Side-chain requirements for a nanobody against a Chromatiaceae GTPase

The site on this Chromatiaceae GTPase posed a mixed chemical problem: a strand and neighbouring helices placed aromatic and aliphatic groups among arginines and aspartates, so a binder had to cover nonpolar surface while accommodating both kinds of charge. All structures and binding outcomes here were computed, not measured.

Target sequence, possibly a single domain: MSERPTLIFVYNADGGLFDRLSDAAHKIVSPATYRCDLCRITHGWFRERGAWTDFIRRLDADCRFLHRDGLRQRFPDLVVRLPAVLRLNGGRPEVCVAAEDLERCGNVEALMQLVETRCLSCHSQ

Starting nanobody: QVQLQESGGGLVQAGGSLRLSCAASERIFNTAALGWFRQGPGKEREFAAAISTIFGSTYYADSVKGRFTISRDNDKNTVYLQMNSLKPDDTAVYYCAASFEFSVNKYGDASEYDYWGQGTQVTVSS

A model of the two together, with the target as the first chain:
């Protein structure tokens, strides 16, 4: 009965690399070897991260988060530039926020607006 | 092939402490979510704790919040559950679990986890 959409946030890193970059004991982060605009926006500062968490909890959607290797496991035939936000329509993933859009996002507020307008709006189809 | 293996269970007096360990293969350890579930006598399996490898944050059932701590050792591919101030109601088989997906709203649902250990028994005597 529920019409809740499923949104899938896919980070542009495999799980092992992602964990090492987030390890507080290893404060060195190499921007040249680690490219994930979604990671940058959602994991930067505590304040922005809290706003992001609150937004996700308020959203009338089933929000799921995957690393790059998780995407390959779930949708092995899907070719998409990462990072990306996907919407499931009848079990079929469609990109609603593309990597190019994320490159232009400067902060969590901009990301939240993209998600609301591109992933949850019926108007722009 | 063993992908998740719990250890550290046993018998402990009420008020005591116990640390469970879950050894994981490198691939399973680096999934999006790692968690602990438990199943008491005659009860359904229930959520205890989870850690999101994506957010680096920890999550707890209300019944264990403040008493249990989930953590990881990346060098050993091991997940821990530190259990303090144990009560007889904490008696259960404890299971380690992993998922390639982290769900913000459903991380406490056992159906969200793809991989499970064999379980380790924790018994808390009064």
């Amino acid at each position: 009965m529920s019409e809740r959409p499923t949104l899938i946030f896919v980070y542009n890193a495999d799980g092992g690399l992602f964990d090492r970059l987030s390890d507080a004991a290893h404060k060195i982060v190499s921007p040249a070897t680690y490219r994930c605009d979604l990671c940058r926006i959602t994991h930067g500062w505590f304040r922005e991260r809290g706003a992001w968490t609150d937004f996700i909890r308020r959203l009338d959607a089933d929000c799921r988060f995957l690393h790059r290797d998780g995407l390959r496991q779930r949708f092995p035939d899907l070719v998409v530039r990462l990072p990306a936000v996907l919407r499931l329509n009848g079990g079929r993933p469609e990109v609603c926020v593309a990597a190019e859009d994320l490159e232009r996002c400067g902060n969590v507020e901009a990301l939240m607006q993209l998600v609301e307008t591109r992933c949850l709006s019926c108007h722009s189809q | 092939q063993v992908q998740l293996q719990e250890s550290g269970g046993g018998l402990v007096q009420a008020g005591g402490s116990l640390r469970l360990s879950c050894a994981a293969s490198e691939r399973i350890f680096n999934t999006a979510a790692l968690g602990w579930f438990r199943q008491g006598p005659g009860k359904e399996r229930e959520f205890a704790a989870a850690i999101s490898t994506i957010f680096g944050s920890t999550y707890y059932a209300d019944s264990v919040k403040g008493r249990f701590t989930i953590s990881r050792d990346n060098d050993k591919n091991t997940v821990y559950l530190q259990m303090n101030s144990l009560k007889p109601d904490d008696t259960a088989v404890y299971y380690c679990a992993a998922s390639f997906e982290f769900s913000v709203n459903k991380y406490g649902d056992a159906s969200e986890y793809d991989y499970w250990g064999q379980g380790t028994q924790v018994t808390v005597s009064s």

Residues were numbered sequentially along each chain, without an antibody numbering scheme. All mutations were made in the binder, on the best design so far, called the baseline.

Round 1 introduced Phe29Asp + Phe100Tyr. Phe29 had no lasting contact, while Phe100 lay against target Gly70 and Gln73. The pair improved predicted affinity and became the baseline. Asp29 settled against target Gly15 and Gly16, despite nearby Asp19, and Tyr100 kept the ring's contacts. The exposed glycine backbone may have suited a small polar group, but neither mutation was tested alone.

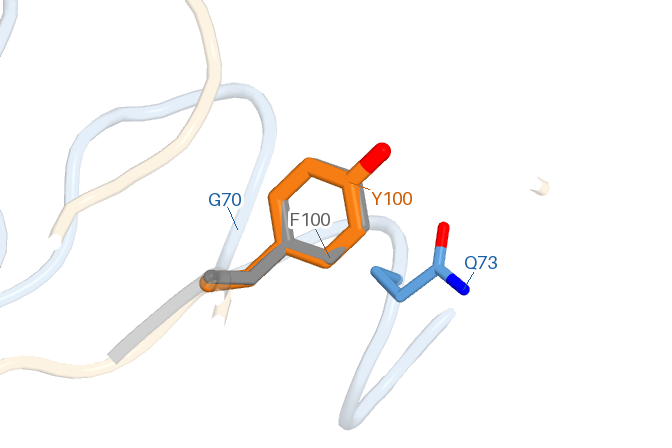
Phe100Tyr beside target Gly70 and Gln73, with the old side chain gray, the new one orange and target residues blue. Dashes in these pictures mark polar contacts in a single prediction; a bond that most other predictions lack is treated as absent in the text.

Round 2 tested Asp29Tyr + Ser57Arg + Lys106Tyr. Asp29 had covered the target glycines, Ser57 had no steady partner, and Lys106 formed a salt bridge with target Asp62. The result was a worse predicted binder. Tyr29 left the glycines, Tyr106 only rested on Asp62, and the new arginine approached the target's own Arg57, all plausible costs.

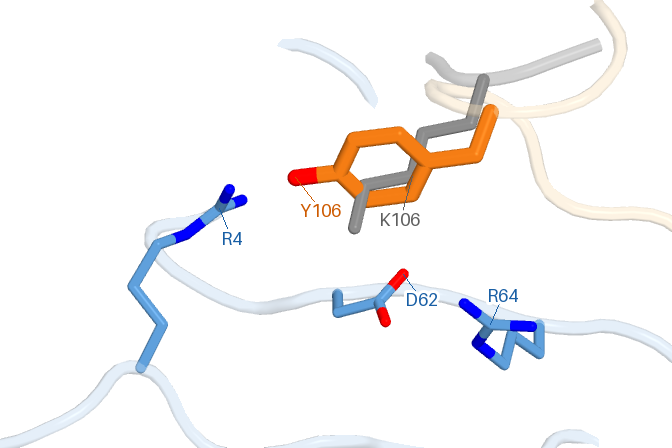
Lys106Tyr with target Arg4, Asp62 and Arg64.

In round 3, Gly56Asn + Glu112Phe replaced a noncontacting glycine and the salt-bridge partner of target Arg64. The modelled interface was about as stable as before, and the baseline stood. Asn56 grazed target Arg47, while Phe112 lay against Arg64, perhaps compensating for the lost ion pair.

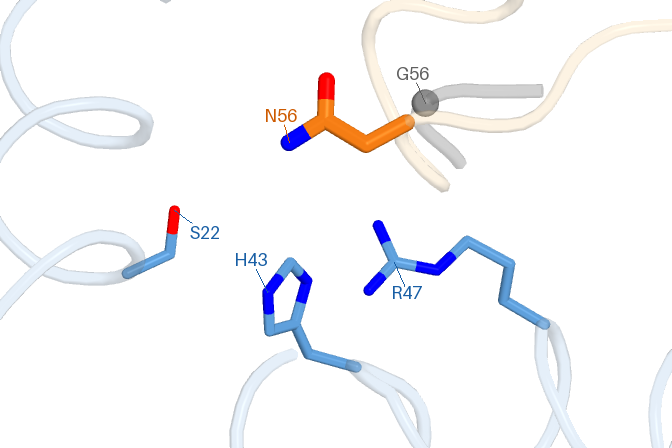
Gly56Asn with target Ser22, His43 and Arg47.

Round 4 combined Ile54Tyr + Phe102Ile + Tyr115His. Ile54 nestled among target Tyr11, Phe65, Leu66 and His67. Phe102 packed against target Phe65 and shared a backbone hydrogen bond with it, while Tyr115 made no steady contact. Predicted affinity was severely compromised. No reliable binding geometry emerged, although disturbing both contacts around Phe65 was a plausible cause.

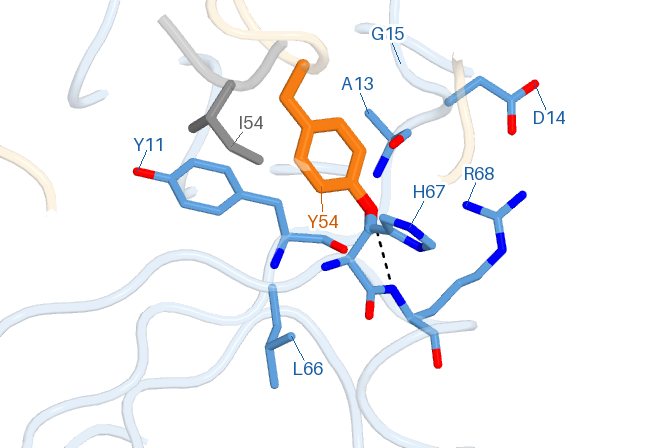
Ile54Tyr with target residues including Tyr11, Leu66 and His67.

Round 5 made Phe102Leu alone, replacing the ring that lay on target Phe65. This gave a much worse predicted binder. Leu102 retained the backbone hydrogen bond but lost the packing, and the salt bridge from Lys106 to target Asp62 disappeared. Hydrophobicity alone was apparently insufficient without the ring's broad face.

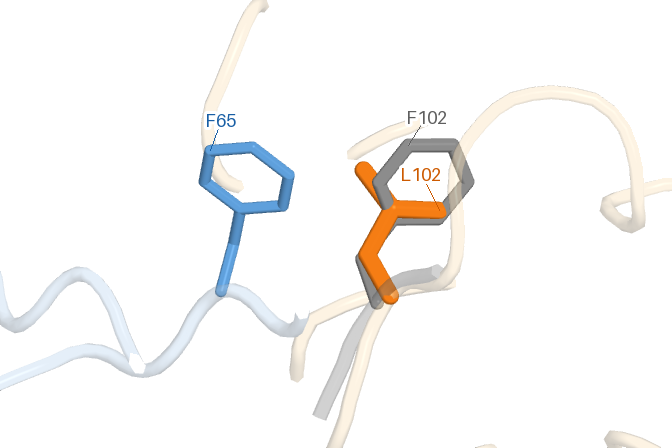
Phe102Leu beside target Phe65.

In round 6, Ile54Leu + Phe102Tyr + Glu112Tyr altered both of those partners of target Phe65 and an acid paired with target Arg64. The modelled interface was far less stable. The complex could not be placed reliably, leaving the individual effects unresolved.

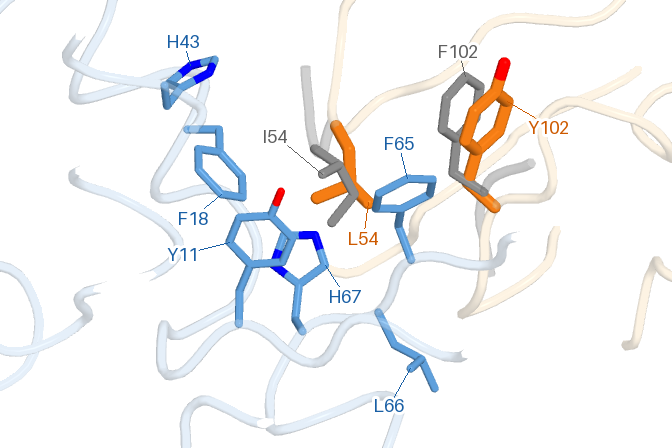
Ile54Leu + Phe102Tyr with target residues including Tyr11, Phe65 and His67.

Round 7 tested Arg27Phe + Asn30Ser + Ile54Leu. Arg27 had brushed target Gly16, Asn30 had brushed His67 and Asp69, and Ile54 occupied the Tyr11 patch. Predicted affinity was compromised. Phe27 found no partner and Ser30 changed little, while Leu54 kept target Phe65 and His67 but lost Tyr11, Leu66 and a backbone hydrogen bond to His43. Leucine's different branching may have fitted less well.

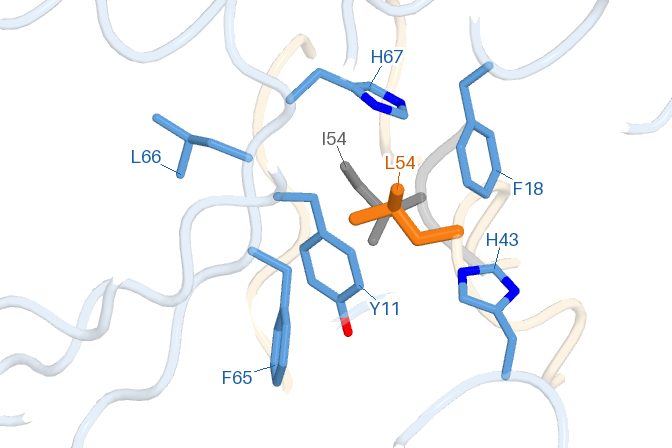
Ile54Leu with target residues including Tyr11, His43 and Leu66.

Round 8 made Val104Ile, where valine touched target Ile56 and Arg57. This gave a better predicted binder and became the baseline. Ile104 kept both contacts and also reached target Thr53, suggesting that the added carbon filled spare room along the helix.

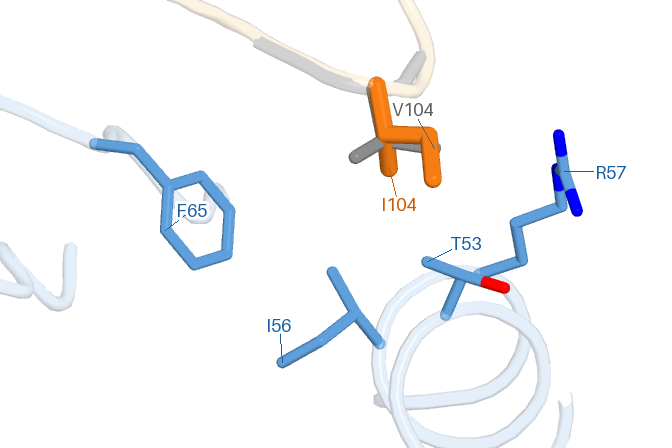
Val104Ile with target Thr53, Ile56, Arg57 and Phe65.

Round 9 combined Glu101Tyr + Phe102Tyr + Ile104Lys. Glu101 had bridged target Arg64 and Arg74, Phe102 lay on Phe65, and Ile104 on the helix. The computed interface was much less stable. No dependable arrangement was found, but removing the acid and putting lysine near target Arg57 could both have hurt electrostatically.

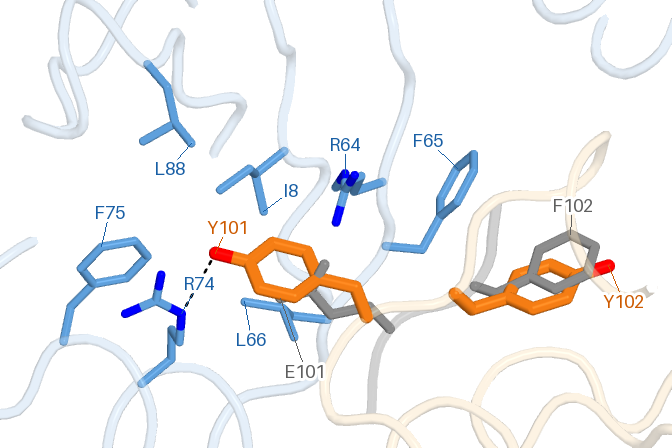
Glu101Tyr + Phe102Tyr with target residues including Arg64, Phe65 and Arg74.

In round 10, Arg27Asn + Tyr59Pro replaced an arginine then lacking a steady partner and a tyrosine that skimmed target Arg57. Predicted affinity fell sharply. Neither new residue engaged the target, yet Ile54 lost target Tyr11 and His43, and Phe55 lost Trp52. Proline may have distorted the backbone supporting their loop, CDR2.

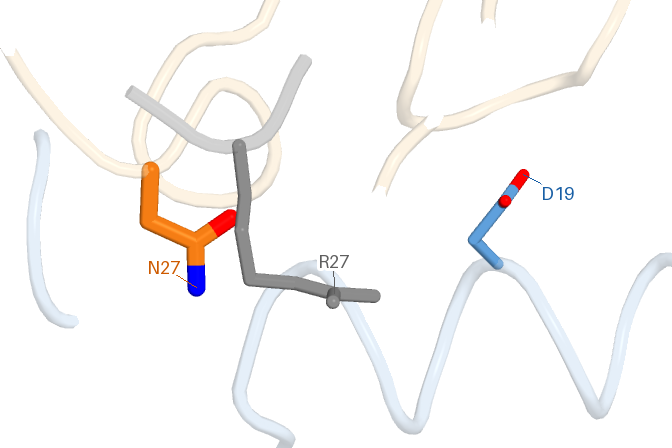
Arg27Asn with target Asp19.

Round 11 made Tyr100Lys, replacing the ring over target Gly70 and Gln73. The outcome was a worse predicted binder. Lys100 only grazed target Phe65, Leu66 and Gln73. A flexible chain probably covered the flat surface at the glycine less well than a ring.

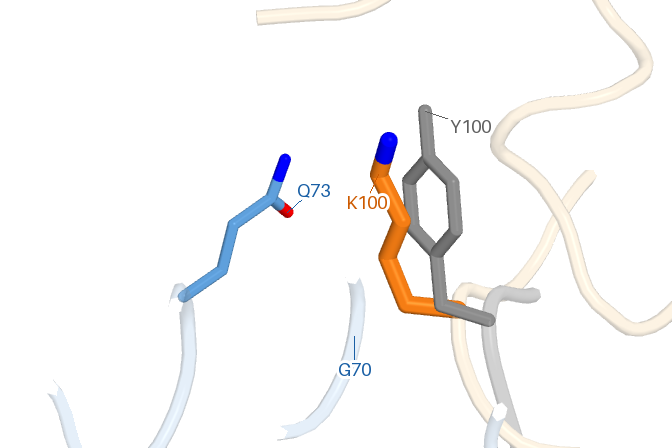
Tyr100Lys beside target Gly70 and Gln73.

Round 12 tested Arg27Asn + Glu101Asp + Ile104Leu, changing the unengaged arginine, the acid between target Arg64 and Arg74, and the helix contact. The modelled interface was less stable. Asp101 kept both salt bridges but no longer packed against Arg74, and Leu104 lost target Arg57. Either loss could have contributed.

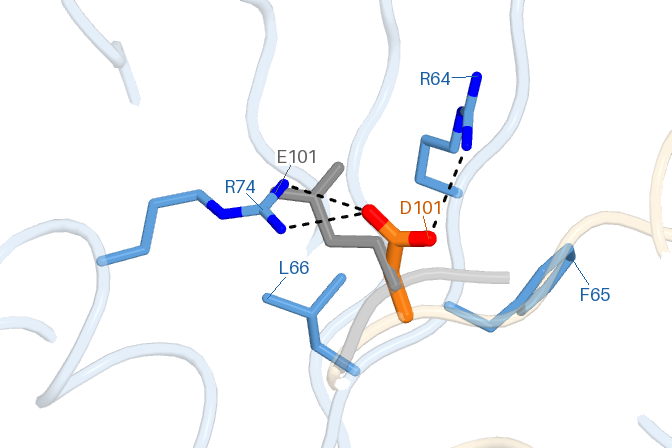
Glu101Asp with target Arg64, Phe65, Leu66 and Arg74.

Round 13 introduced Asn30Ser + Ala32Ile + Asn105Trp. Asn30 hydrogen-bonded to target Asp69, Ala32 lightly touched Phe65 and His67, and Asn105 skirted Arg4, Ile56 and Arg57. Predicted affinity was severely compromised. Ile32 packed on target Phe65, Leu66 and His67, and Trp105 on Arg4 and Arg57. However, Ser30 lost the bond to Asp69, binder Thr53 its bond to His67, and Ile54 its contact with Leu66. The added bulk may have displaced better contacts.

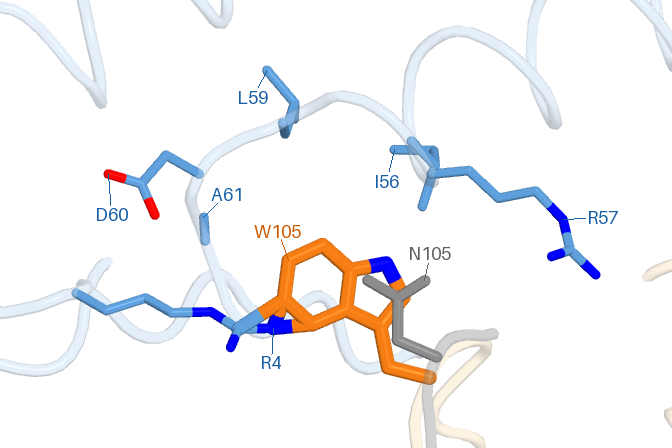
Asn105Trp with target residues including Arg4, Ile56 and Arg57.

In round 14, Phe102Tyr + Ile104Tyr changed the residues on target Phe65 and the adjacent helix. This gave a much worse predicted binder. Tyr102 preserved the original contacts, while Tyr104 traded target Arg57 for Phe65 and a backbone bond to Cys63. Binder Thr53 lost target His67 and Phe55 lost Trp52, possibly through crowding.

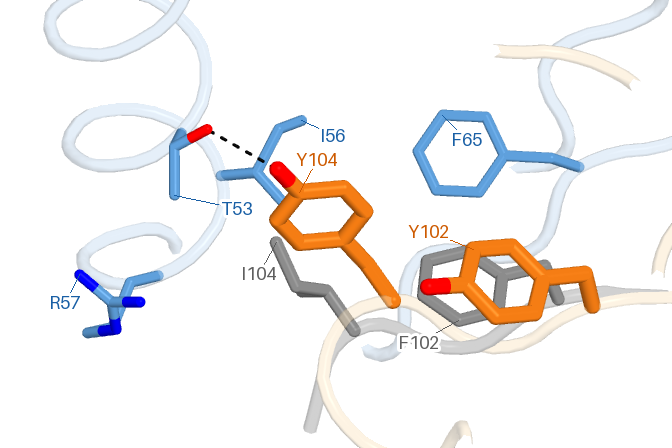
Phe102Tyr + Ile104Tyr with target Thr53, Ile56, Arg57 and Phe65.

Round 15 paired Ile54Leu + Tyr100Ser, altering the residues at the target's Tyr11 patch and over Gly70 and Gln73. The computed interface was far less stable. The binder shifted, Leu54 exchanged target Tyr11 for Phe18, and Ser100 made only glancing contact with Leu66 and Gln73. Two supports had probably weakened together.

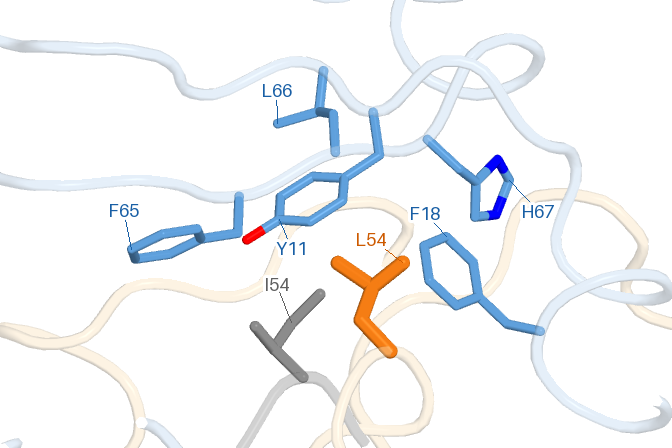
Ile54Leu with target residues including Tyr11, Phe18 and Phe65.

Round 16 tested Arg27Asn + Phe55Tyr + Ile104Leu. Arg27 was unengaged, Phe55 touched target Trp52, Thr53 and Phe65, and Ile104 lay along the helix. Predicted affinity was roughly conserved, and the baseline stayed. Tyr55 lost target Thr53 but hydrogen-bonded to Trp52, while Leu104 again lost Arg57. Unless Tyr55 offset a cost, this implicated Glu101Asp in round 12, which shared the other two mutations.

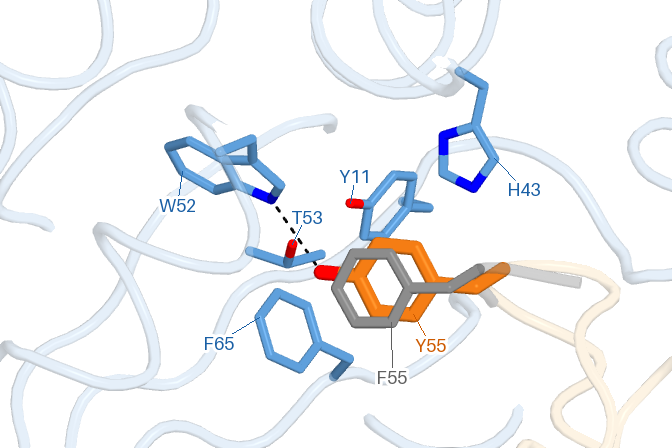
Phe55Tyr with target residues including Trp52, Thr53 and Phe65.

Round 17 combined Asn30Ser + Thr31Leu + Gly56Asp. Asn30 bonded to target Asp69, Thr31 grazed His67, and Gly56 had no steady contact. The result was a better predicted binder, which was retained. Ser30 still packed on Asp69, Leu31 only brushed His67, and Asp56 approached the like-charged target Asp19. Arg27 gained a salt bridge to target Asp14, which may have helped, but the mutated residues' own contacts did not explain the gain.

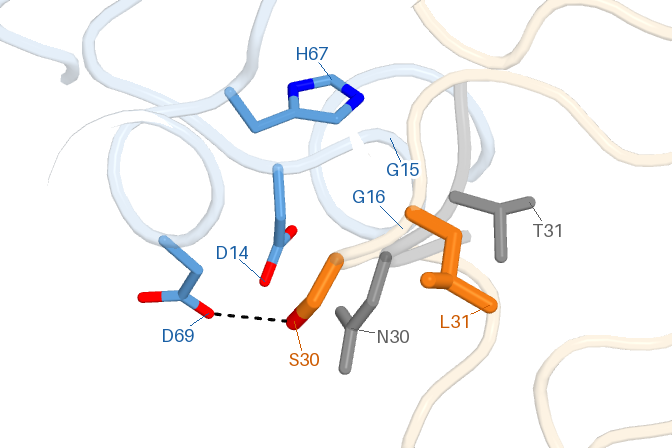
Asn30Ser + Thr31Leu with target residues including His67 and Asp69.

This design was the best overall, carrying Phe29Asp + Asn30Ser + Thr31Leu + Gly56Asp + Phe100Tyr + Val104Ile. It was predicted to bind far better than the start, with a confidently modelled interface.

Final sequence: QVQLQESGGGLVQAGGSLRLSCAASERIDSLAALGWFRQGPGKEREFAAAISTIFDSTYYADSVKGRFTISRDNDKNTVYLQMNSLKPDDTAVYYCAASYEFSINKYGDASEYDYWGQGTQVTVSS

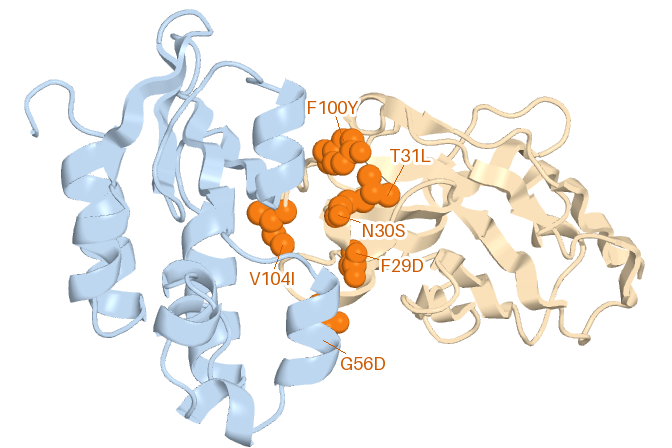
The final complex, with the target pale blue, the binder pale orange and side chains differing from the start as orange spheres.

The predictions favored a nonpolar core around target Phe65, with phenylalanine at binder position 102, isoleucine at 54 and phenylalanine or tyrosine at 55. They also favored a ring at 100 over target Gly70 and a medium aliphatic residue, preferably isoleucine, at 104 against the helix. Around this core, the best design paired Glu101 with target Arg64 and Arg74, Lys106 with Asp62, and Arg27 with Asp14, and placed Asp29 against Gly15 and Gly16. Glu112 appeared more replaceable.

The clearest changes to avoid were leucine at 102 and lysine at 100. Tyrosine at 102, leucine at 54, a shortened or missing acid at 101, proline at 59 and added bulk at 32 or 105 were disfavored only in combinations, as were lysine and tyrosine at 104, so their individual costs remained uncertain.